The antibody Fv followed here covers a patch of 4-hydroxybenzoyl-CoA thioesterase where strands meet the loops around them, a surface that mixes basic, acidic and hydrophobic side chains. Every structure and binding outcome described is a prediction, with no affinity experiment behind it.

Target sequence: MTKTFTLKRQVEFNHCDMAGIVFYPRYFEMISSSIERFFADAMEFSWGEMRQTDGGMGTPMGSIDVRFRAPSRLGEWLEFTVFIKRLGTSSATFDLACASNDETRFTGSATVVYANTSTGKSAPWPNSLRSKMSTYLMSPTP

Starting design: VH: QVQLQESGAEVMKPGASVKISCKATGYTFALYAMEWMKQRPGGGLEYIGEIDLRNGLTYYNEKFKGKATFTADTSSNTAYMQLSSLTSEDSAVYYCARVAKAGFYWGQGTTLTVSS VL: DIELTQSPATLSVTPGDSVSLSCRASQSLGRFLHWYQQKSHEPPRLLIKYASTLVSGIPSRFSGSGSGTDFTLSINSVETEDFGMYFCGQIHIGPPTFGGGTKLEIK

Predicted structure:
């Protein structure tokens, strides 16, 4: 059974434009934080721990795509859901959803690569990490 | 509160074009995307695409690229979908919709019949 | 895109019967599957959200179960007002997609 990772954030003043509505760079910060929490909390292998691995590993982002559907306003609670759409040898593609009170605010996808951040060279996901990630993979069941 | 009022039923000949309107009330029109759906008789719903009313950007499901074109008039709170080069496969009910809790607020639907 | 397959296409029943409708997803959805009712000449109405959560105002004879790829909508003791179309749908992963529907009709 495929697991999902969900977390909540409150919209604060610093997320908003002059109209009290979240504008897109702040959503991208929230997306980055959601992926960070996925590795820290669900995978139990944080970005901080990755930096101490094999001379400094991380998950640089290769691509991101977002479609906005409804505004988010100051004080609202946003629920972020992270799914794994594709899990490669050294990469992963996440599907991302953001909602408030079950109203979709955006949907999107992001691809990251497990790589040495000093050299830029990709590496296979560690076996234990890949095994945990696969429990979040949204693939057809046999 | 949220209401989407679509234009009336249309009977069209193959090869023609039609423009369906969707007038929105009960919310701030320019802050939401407007979604469009197709439903063939006795069938399920197909997502056509959306227009983001904040910036006018459009997204079309691959199946409908070249078939559907979205526009809007924010001064009248009205979104439009034009369907071109009509065939019998375009005969369906068309809905405009806005996201809601676990679903959508729907227009009443516009029935399009394409026949010779 | 996520494909949703509903079965059966048609269920012919007498009021008072209990029924189950099936929805199968091409990919795991976890709990992110919703059920809708559609009466003739009306847009869909949300019945069950997140596979099993009954929407406020929907009669308790409706219930949902399942997760992942297999989902079931159950109606205990069908009433005459329940006849119509039933759809499963998802709006969270990629473009929104919906099943082909199950028609519930009087025998």
């Amino acid at each position: 059974m495929t697991k999902t990772f969900t977390l909540k954030r409150q919209v604060e003043f610093n997320h908003c434009d002059m109209a009290g509505i979240v504008f897109y760079p702040r959503y991208f910060e929230m997306i980055s934080s959601s992926i960070e929490r996925f590795f820290a909390d669900a995978m139990e292998f944080s970005w901080g721990e990755m930096r101490q691995t094999d001379g400094g590993m991380g998950t640089p982002m290769g691509s991101i795509d977002v479609r906005f559907r409804a505004p988010s306003r100051l004080g609202e609670w946003l629920e972020f859901t992270v799914f794994i759409k594709r899990l490669g040898t050294s990469s992963a593609t996440f599907d991302l959803a953001c909602a408030s009170n079950d109203e979709t605010r955006f949907t999107g996808s992001a691809t990251v690569v497990y790589a040495n951040t000093s050299t830029g060279k990709s590496a296979p996901w560690p076996n234990s990490l890949r095994s945990k990630m696969s429990t979040y993979l949204m693939s057809p069941t046999p | 509160q949220v209401q989407l009022q679509e234009s009336g039923a249309e009977v069209m000949k193959p090869g023609a074009s039609v423009k369906i309107s969707c007038k929105a009330t009960g919310y701030t029109f320019a802050l939401y995307a407007m979604e469009w759906m197709k439903q063939r008789p006795g069938g399920g719903l197909e997502y056509i695409g959306e227009i983001d009313l904040r910036n006018g950007l459009t997204y079309y499901n691959e199946k409908f690229k070249g078939k559907a074109t979205f526009t809007a008039d924010t001064s009248s709170n009205t979104a439009y979908m034009q369907l071109s080069s009509l065939t019998s496969e375009d005969s369906a009910v068309y809905y405009c919709a806005r996201v809601a809790k676990a679903g959508f607020y729907w227009g009443q639907g516009t029935t399009l019949t394409v026949s010779s | 895109d996520i494909e949703l397959t509903q079965s059966p296409a048609t269920l012919s029943v007498t009021p008072g019967d209990s029924v189950s409708l099936s929805c199968r997803a091409s990919q795991s959805l976890g709990r992110f599957l919703h059920w809708y009712q559609q009466k003739s000449h009306e847009p869909p109405r949300l019945l069950i959200k997140y596979a099993s959560t009954l929407v406020s105002g929907i009669p308790s004879r409706f219930s949902g179960s399942g997760s992942g790829t297999d989902f079931t909508l159950s109606i205990n003791s069908v009433e005459t007002e329940d006849f119509g179309m039933y759809f499963c749908g998802q709006i969270h992963i990629g473009p929104p997609t919906f099943g082909g529907g199950t028609k519930l009709e009087i025998k």

Residues are numbered sequentially along each chain, not by an antibody numbering scheme. At the start, the heavy chain surrounds target R69 with E35, E50, A33 and V99, while both chains reach the acidic target pair D102 and E103. Light-chain I93 lies against target F83, D95 and M138. Each mutant is built on the working design, the best so far, and compared with it.

Heavy-chain R98K is predicted to impair binding. In the working design this CDR-H3 arginine forms a salt bridge with target E103, and the lysine mutant has no reliable pose. The positive charge is conserved, so the pairing may depend on arginine's longer reach and its broad guanidinium group, which can donate several hydrogen bonds.

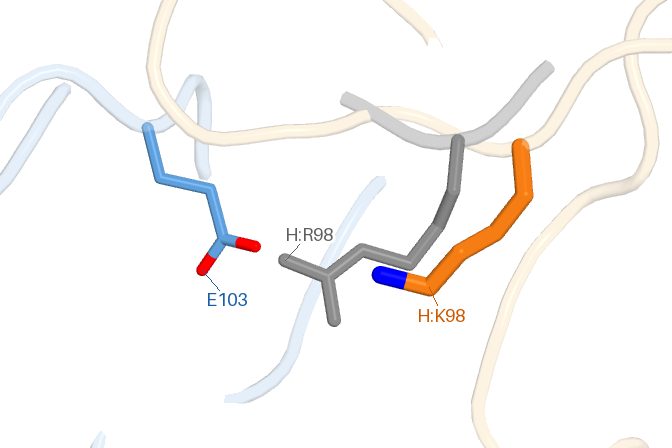
Heavy-chain R98K near target E103, with the old side chain in gray, the new one in orange and the target in blue. Here and below, any dashes link polar atoms that lie close in one sampled model; the description keeps to bonds found in a majority of the models.

Heavy-chain Y59L, in CDR-H2, is less likely to bind, by the model. The tyrosine rests against target R67, whereas the leucine mutant cannot be placed with confidence. An aromatic ring offers arginine a flat face and the chance of a cation–π interaction, and a branched aliphatic side chain is probably a poor substitute.

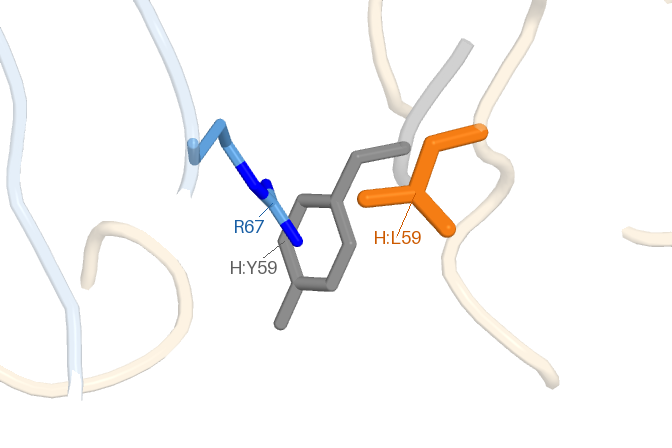
Heavy-chain Y59L beside target R67.

Heavy-chain Y32G is inferior by the score. This CDR-H1 tyrosine covers A70 and P71 in a target loop, and without it the position of the antibody becomes uncertain. Rings pack well against proline, so removing the side chain plausibly costs a close-fitting surface. Glycine may also loosen the CDR.

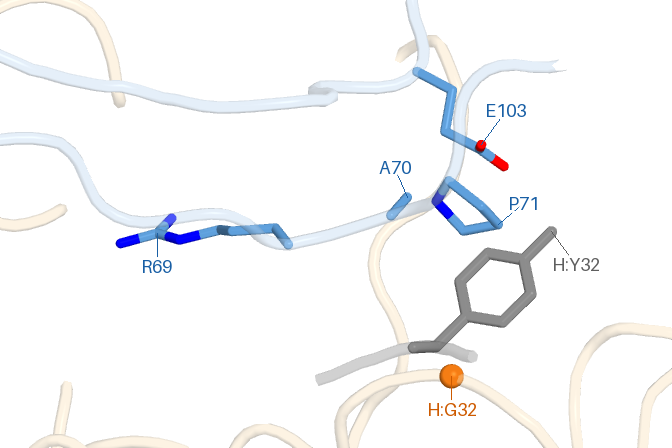
Heavy-chain Y32G, overlaid on the earlier design's pose, with target R69, A70, P71 and E103.

At the next position, heavy-chain A33R is predicted to impair binding. The alanine touches target R69 and shares a backbone-to-backbone hydrogen bond with it, but no dependable arrangement emerges for the mutant. Such a bond holds the chains close together, and a long cationic side chain would likely both crowd and repel R69.

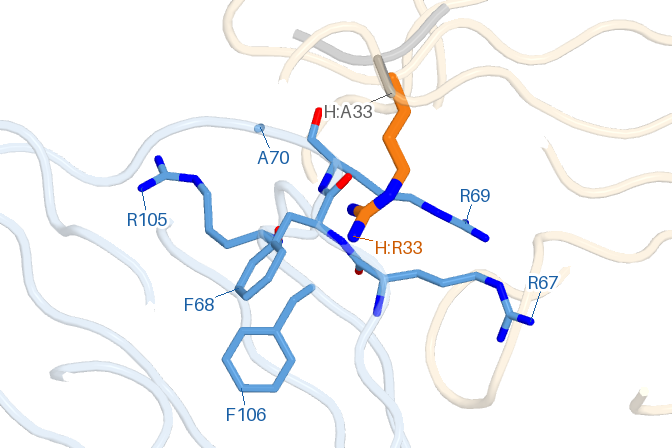
Heavy-chain A33R, superimposed on the earlier design's pose, among target R67, F68, R69, A70, R105 and F106.

Light-chain H92E, in CDR-L3, is predicted to improve binding. The histidine only grazes target A97 and T107, and the glutamate is similarly light in its contact with those two, L96 and T104. The clearer changes lie elsewhere: heavy-chain V99 now packs against target T104, and light-chain S28 makes a backbone-to-backbone hydrogen bond with target M138. Since the glutamate forms no salt bridge, the benefit may come from a small shift in how the Fv sits. This mutant becomes the working design.

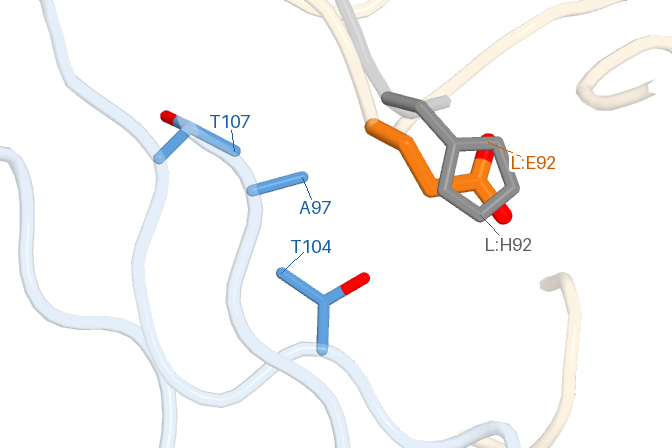
Light-chain H92E with target A97, T104 and T107.

The double mutant of heavy-chain Y32L + light-chain G30V is far less likely to bind, by the model. Beforehand, the tyrosine lies on target A70 and P71, while the CDR-L1 glycine has no consistent contact. Afterward, the complex is too uncertain to read. Losing the ring is a reasonable suspect given heavy-chain Y32G, but this mutant cannot separate the effects of its two mutations.

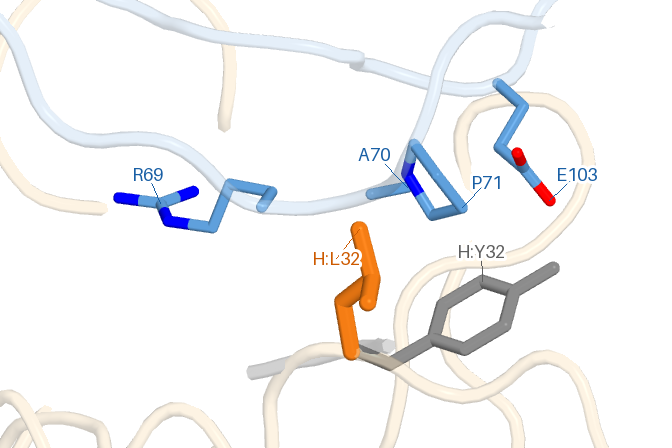
Heavy-chain Y32L, laid over the earlier design's pose, with target R69, A70, P71 and E103.

Heavy-chain A100K is predicted to impair binding severely. The CDR-H3 alanine just brushes target D102 and E103, so a lysine might seem a natural addition, yet the mutant yields no trustworthy pose. The position may lack room for a long side chain, or another positive charge may sit badly between heavy-chain R98 and K101. Nearby acids do not guarantee a salt bridge.

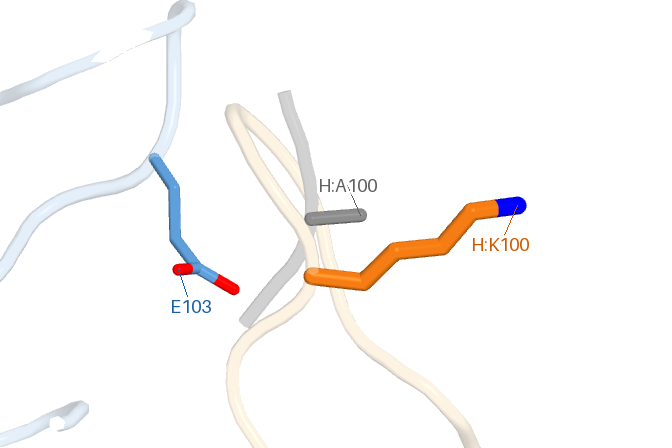
Heavy-chain A100K near target E103.

Light-chain I93V scores about the same as the working design. Valine, one carbon shorter, meets target F83 and M138 just as isoleucine does, which suggests that either branched hydrophobic residue suits this spot. The heavy-chain V99 contact with target T104 and the light-chain S28 bond to target M138 both disappear at no evident cost, so they are unlikely to explain the earlier gain on their own. Isoleucine stays.

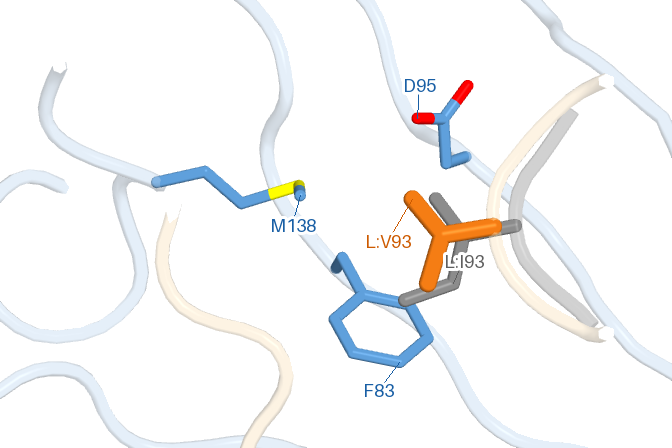
Light-chain I93V against target F83, D95 and M138.

Heavy-chain K101T, in CDR-H3, is markedly inferior by the score. The lysine lies along target D102, and with threonine the model cannot settle on a pose. Although the lysine makes no salt bridge, its length and positive charge probably complement this acidic loop in a way that a short, neutral side chain cannot.

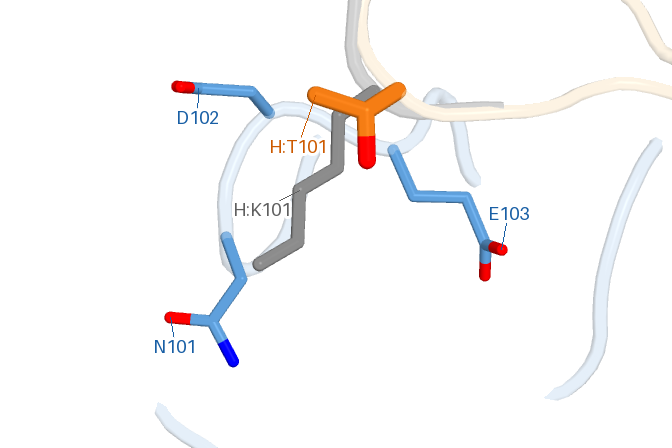
Heavy-chain K101T with target N101, D102 and E103.

Heavy-chain Y59K is much less likely to bind, by the model. The tyrosine's packing against target R67 again gives way to an unresolved complex. Lysine, like leucine, lacks the ring, and it also brings a positive charge toward the arginine. Together the two mutants suggest a preference for an aromatic face here.

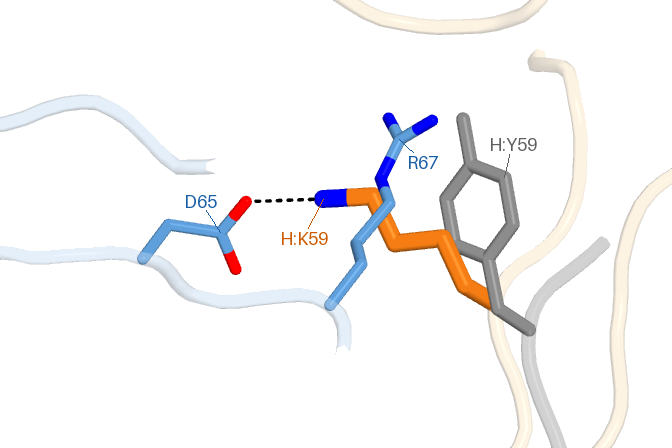
Heavy-chain Y59K near target D65 and R67.

Light-chain Y50F leaves predicted binding essentially unchanged. This CDR-L2 tyrosine both packs against target D102 and hydrogen-bonds to it, and phenylalanine keeps only the packing. The hydroxyl therefore seems dispensable, perhaps because light-chain K49 already supplies the aspartate with a salt bridge. The working design retains tyrosine.

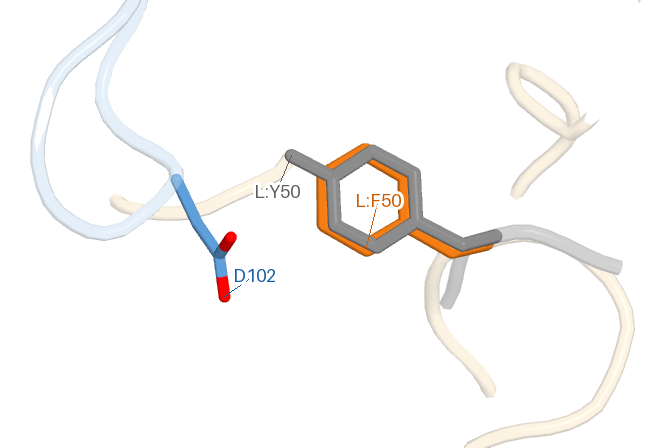
Light-chain Y50F beside target D102.

For heavy-chain Y32E, the prediction is a large impairment of binding. The ring's contact with target A70 and P71 is replaced by no definite pose at all. A carboxylate is a poor match for those nonpolar residues and might also be repelled by target E103. Every replacement tried at this position removes the ring, which points to aromatic packing as the shared loss.

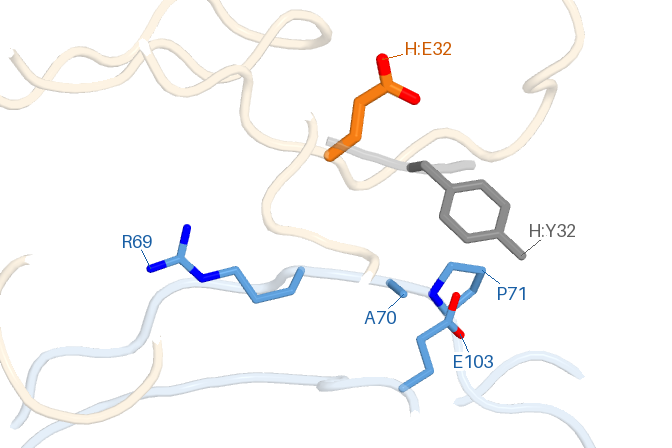
Heavy-chain Y32E with target R69, A70, P71 and E103.

Light-chain L29G, in CDR-L1, is far superior by the score. The leucine has no lasting contact with the target, and the glycine only skims target F83. Around it, however, light-chain I2 gains packing on target M138, light-chain F32 settles against target A97, and the backbone of light-chain I91 hydrogen-bonds to target R69. Light-chain S28 loses its contact with target T2. Removing the side chain may let the loop relax so that its neighbors fit better, a reminder that a residue can shape an interface without touching it. The mutation joins light-chain H92E in the working design.

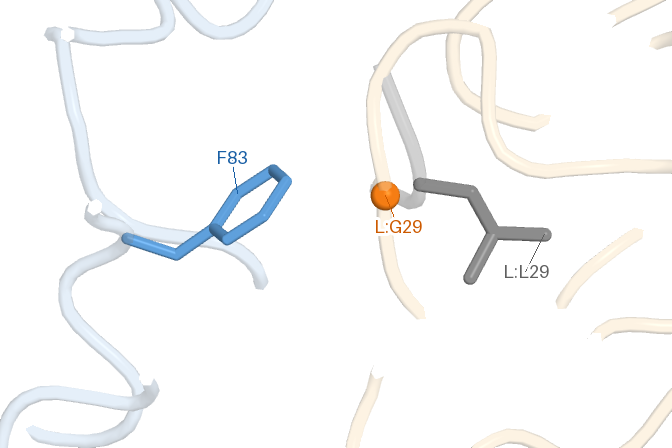
Light-chain L29G near target F83.

Light-chain G30V, now on its own, is predicted to impair binding. The glycine lightly touches target T4 and F83, while the valine instead grazes target M138. Light-chain S26 and S28 gain backbone hydrogen bonds to target T141 and S139, respectively, but light-chain I2 loses its packing on M138. A β-branched residue may force the loop into a less favorable shape, for which the added bonds do not compensate. This mutation could thus have contributed to the earlier double mutant's decline.

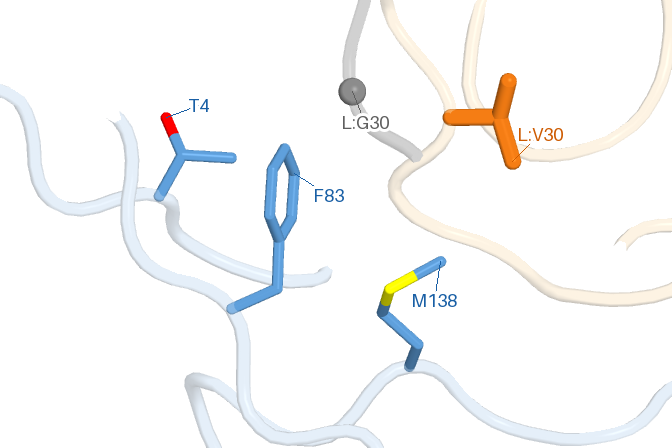
Light-chain G30V with target T4, F83 and M138.

Heavy-chain A30T is about equally likely to bind, by the model. Neither alanine nor threonine at this CDR-H1 position makes steady contact with the target, and the only addition is some packing of heavy-chain E35 against target R69. The site appears to tolerate a small change, and the working design keeps its alanine.

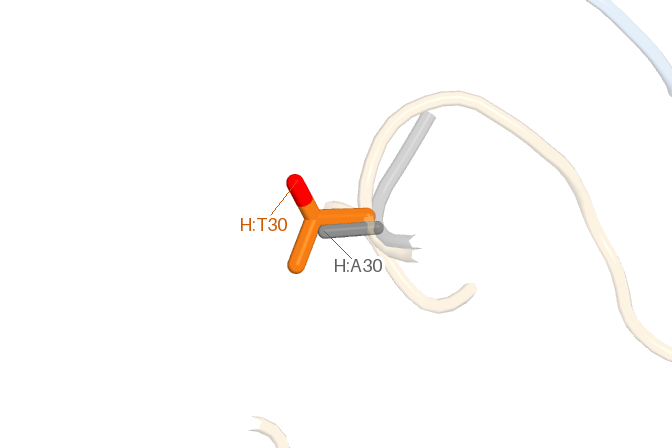
Heavy-chain A30T, with no target residue close enough to be drawn.

The combination heavy-chain F104Y + light-chain P95L is predicted to improve binding. The CDR-H3 phenylalanine has no regular target contact, but the tyrosine hydrogen-bonds to target R69, presumably through its added hydroxyl. In CDR-L3, the proline's faint contact with R69 becomes an equally faint leucine contact with target R67. Heavy-chain E50 moves its salt bridge from R69 to R67 and packs there, light-chain S28 regains target T2, and heavy-chain V99 loses target E103 and T104. With heavy-chain E35 still on R69, each arginine now has its own acidic partner. That may explain the gain, although neither mutation can be credited separately. Both are kept.

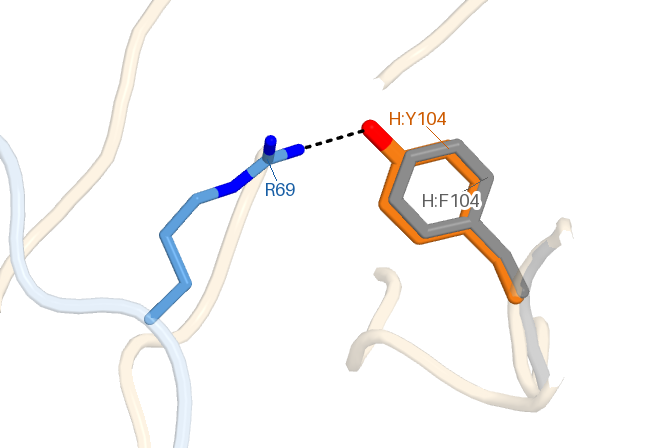
Heavy-chain F104Y beside target R69.

The best design overall carries heavy-chain F104Y with light-chain L29G + H92E + P95L. It is far superior to the starting design by the score, and its interface is predicted with confidence.

Final design: VH: QVQLQESGAEVMKPGASVKISCKATGYTFALYAMEWMKQRPGGGLEYIGEIDLRNGLTYYNEKFKGKATFTADTSSNTAYMQLSSLTSEDSAVYYCARVAKAGYYWGQGTTLTVSS VL: DIELTQSPATLSVTPGDSVSLSCRASQSGGRFLHWYQQKSHEPPRLLIKYASTLVSGIPSRFSGSGSGTDFTLSINSVETEDFGMYFCGQIEIGLPTFGGGTKLEIK

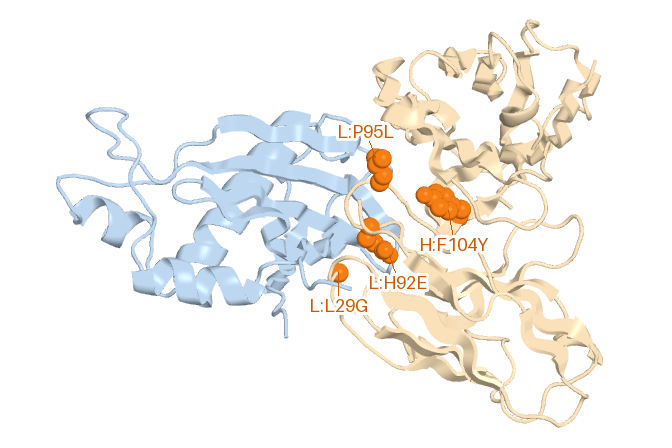
The whole final complex, with the target in pale blue, the binder in pale orange and the side chains that differ from the start as orange spheres.

The predictions favor a binder that meets target R69 and R67 with acids, at heavy-chain E35 and E50, and with tyrosines, at heavy-chain Y104 and Y59. They favor a small residue at heavy-chain A33, where the backbone bonds to R69, and an aromatic ring at heavy-chain Y32 over target A70 and P71. The acidic target loop at D102 and E103 is best served by long basic side chains, at heavy-chain R98 and K101 and light-chain K49, with either tyrosine or phenylalanine at light-chain position 50.

Around target F83, A97 and M138, the model prefers hydrophobic packing from light-chain I2, F32 and an isoleucine or valine at position 93, supported by glycines at light-chain positions 29 and 30 and glutamate at 92. The changes it disfavors are stripping the rings from heavy-chain Y32 or Y59, shortening heavy-chain R98 or K101, adding bulk at light-chain G30, and placing long cations at heavy-chain A33 or A100, even when a target acid lies close by.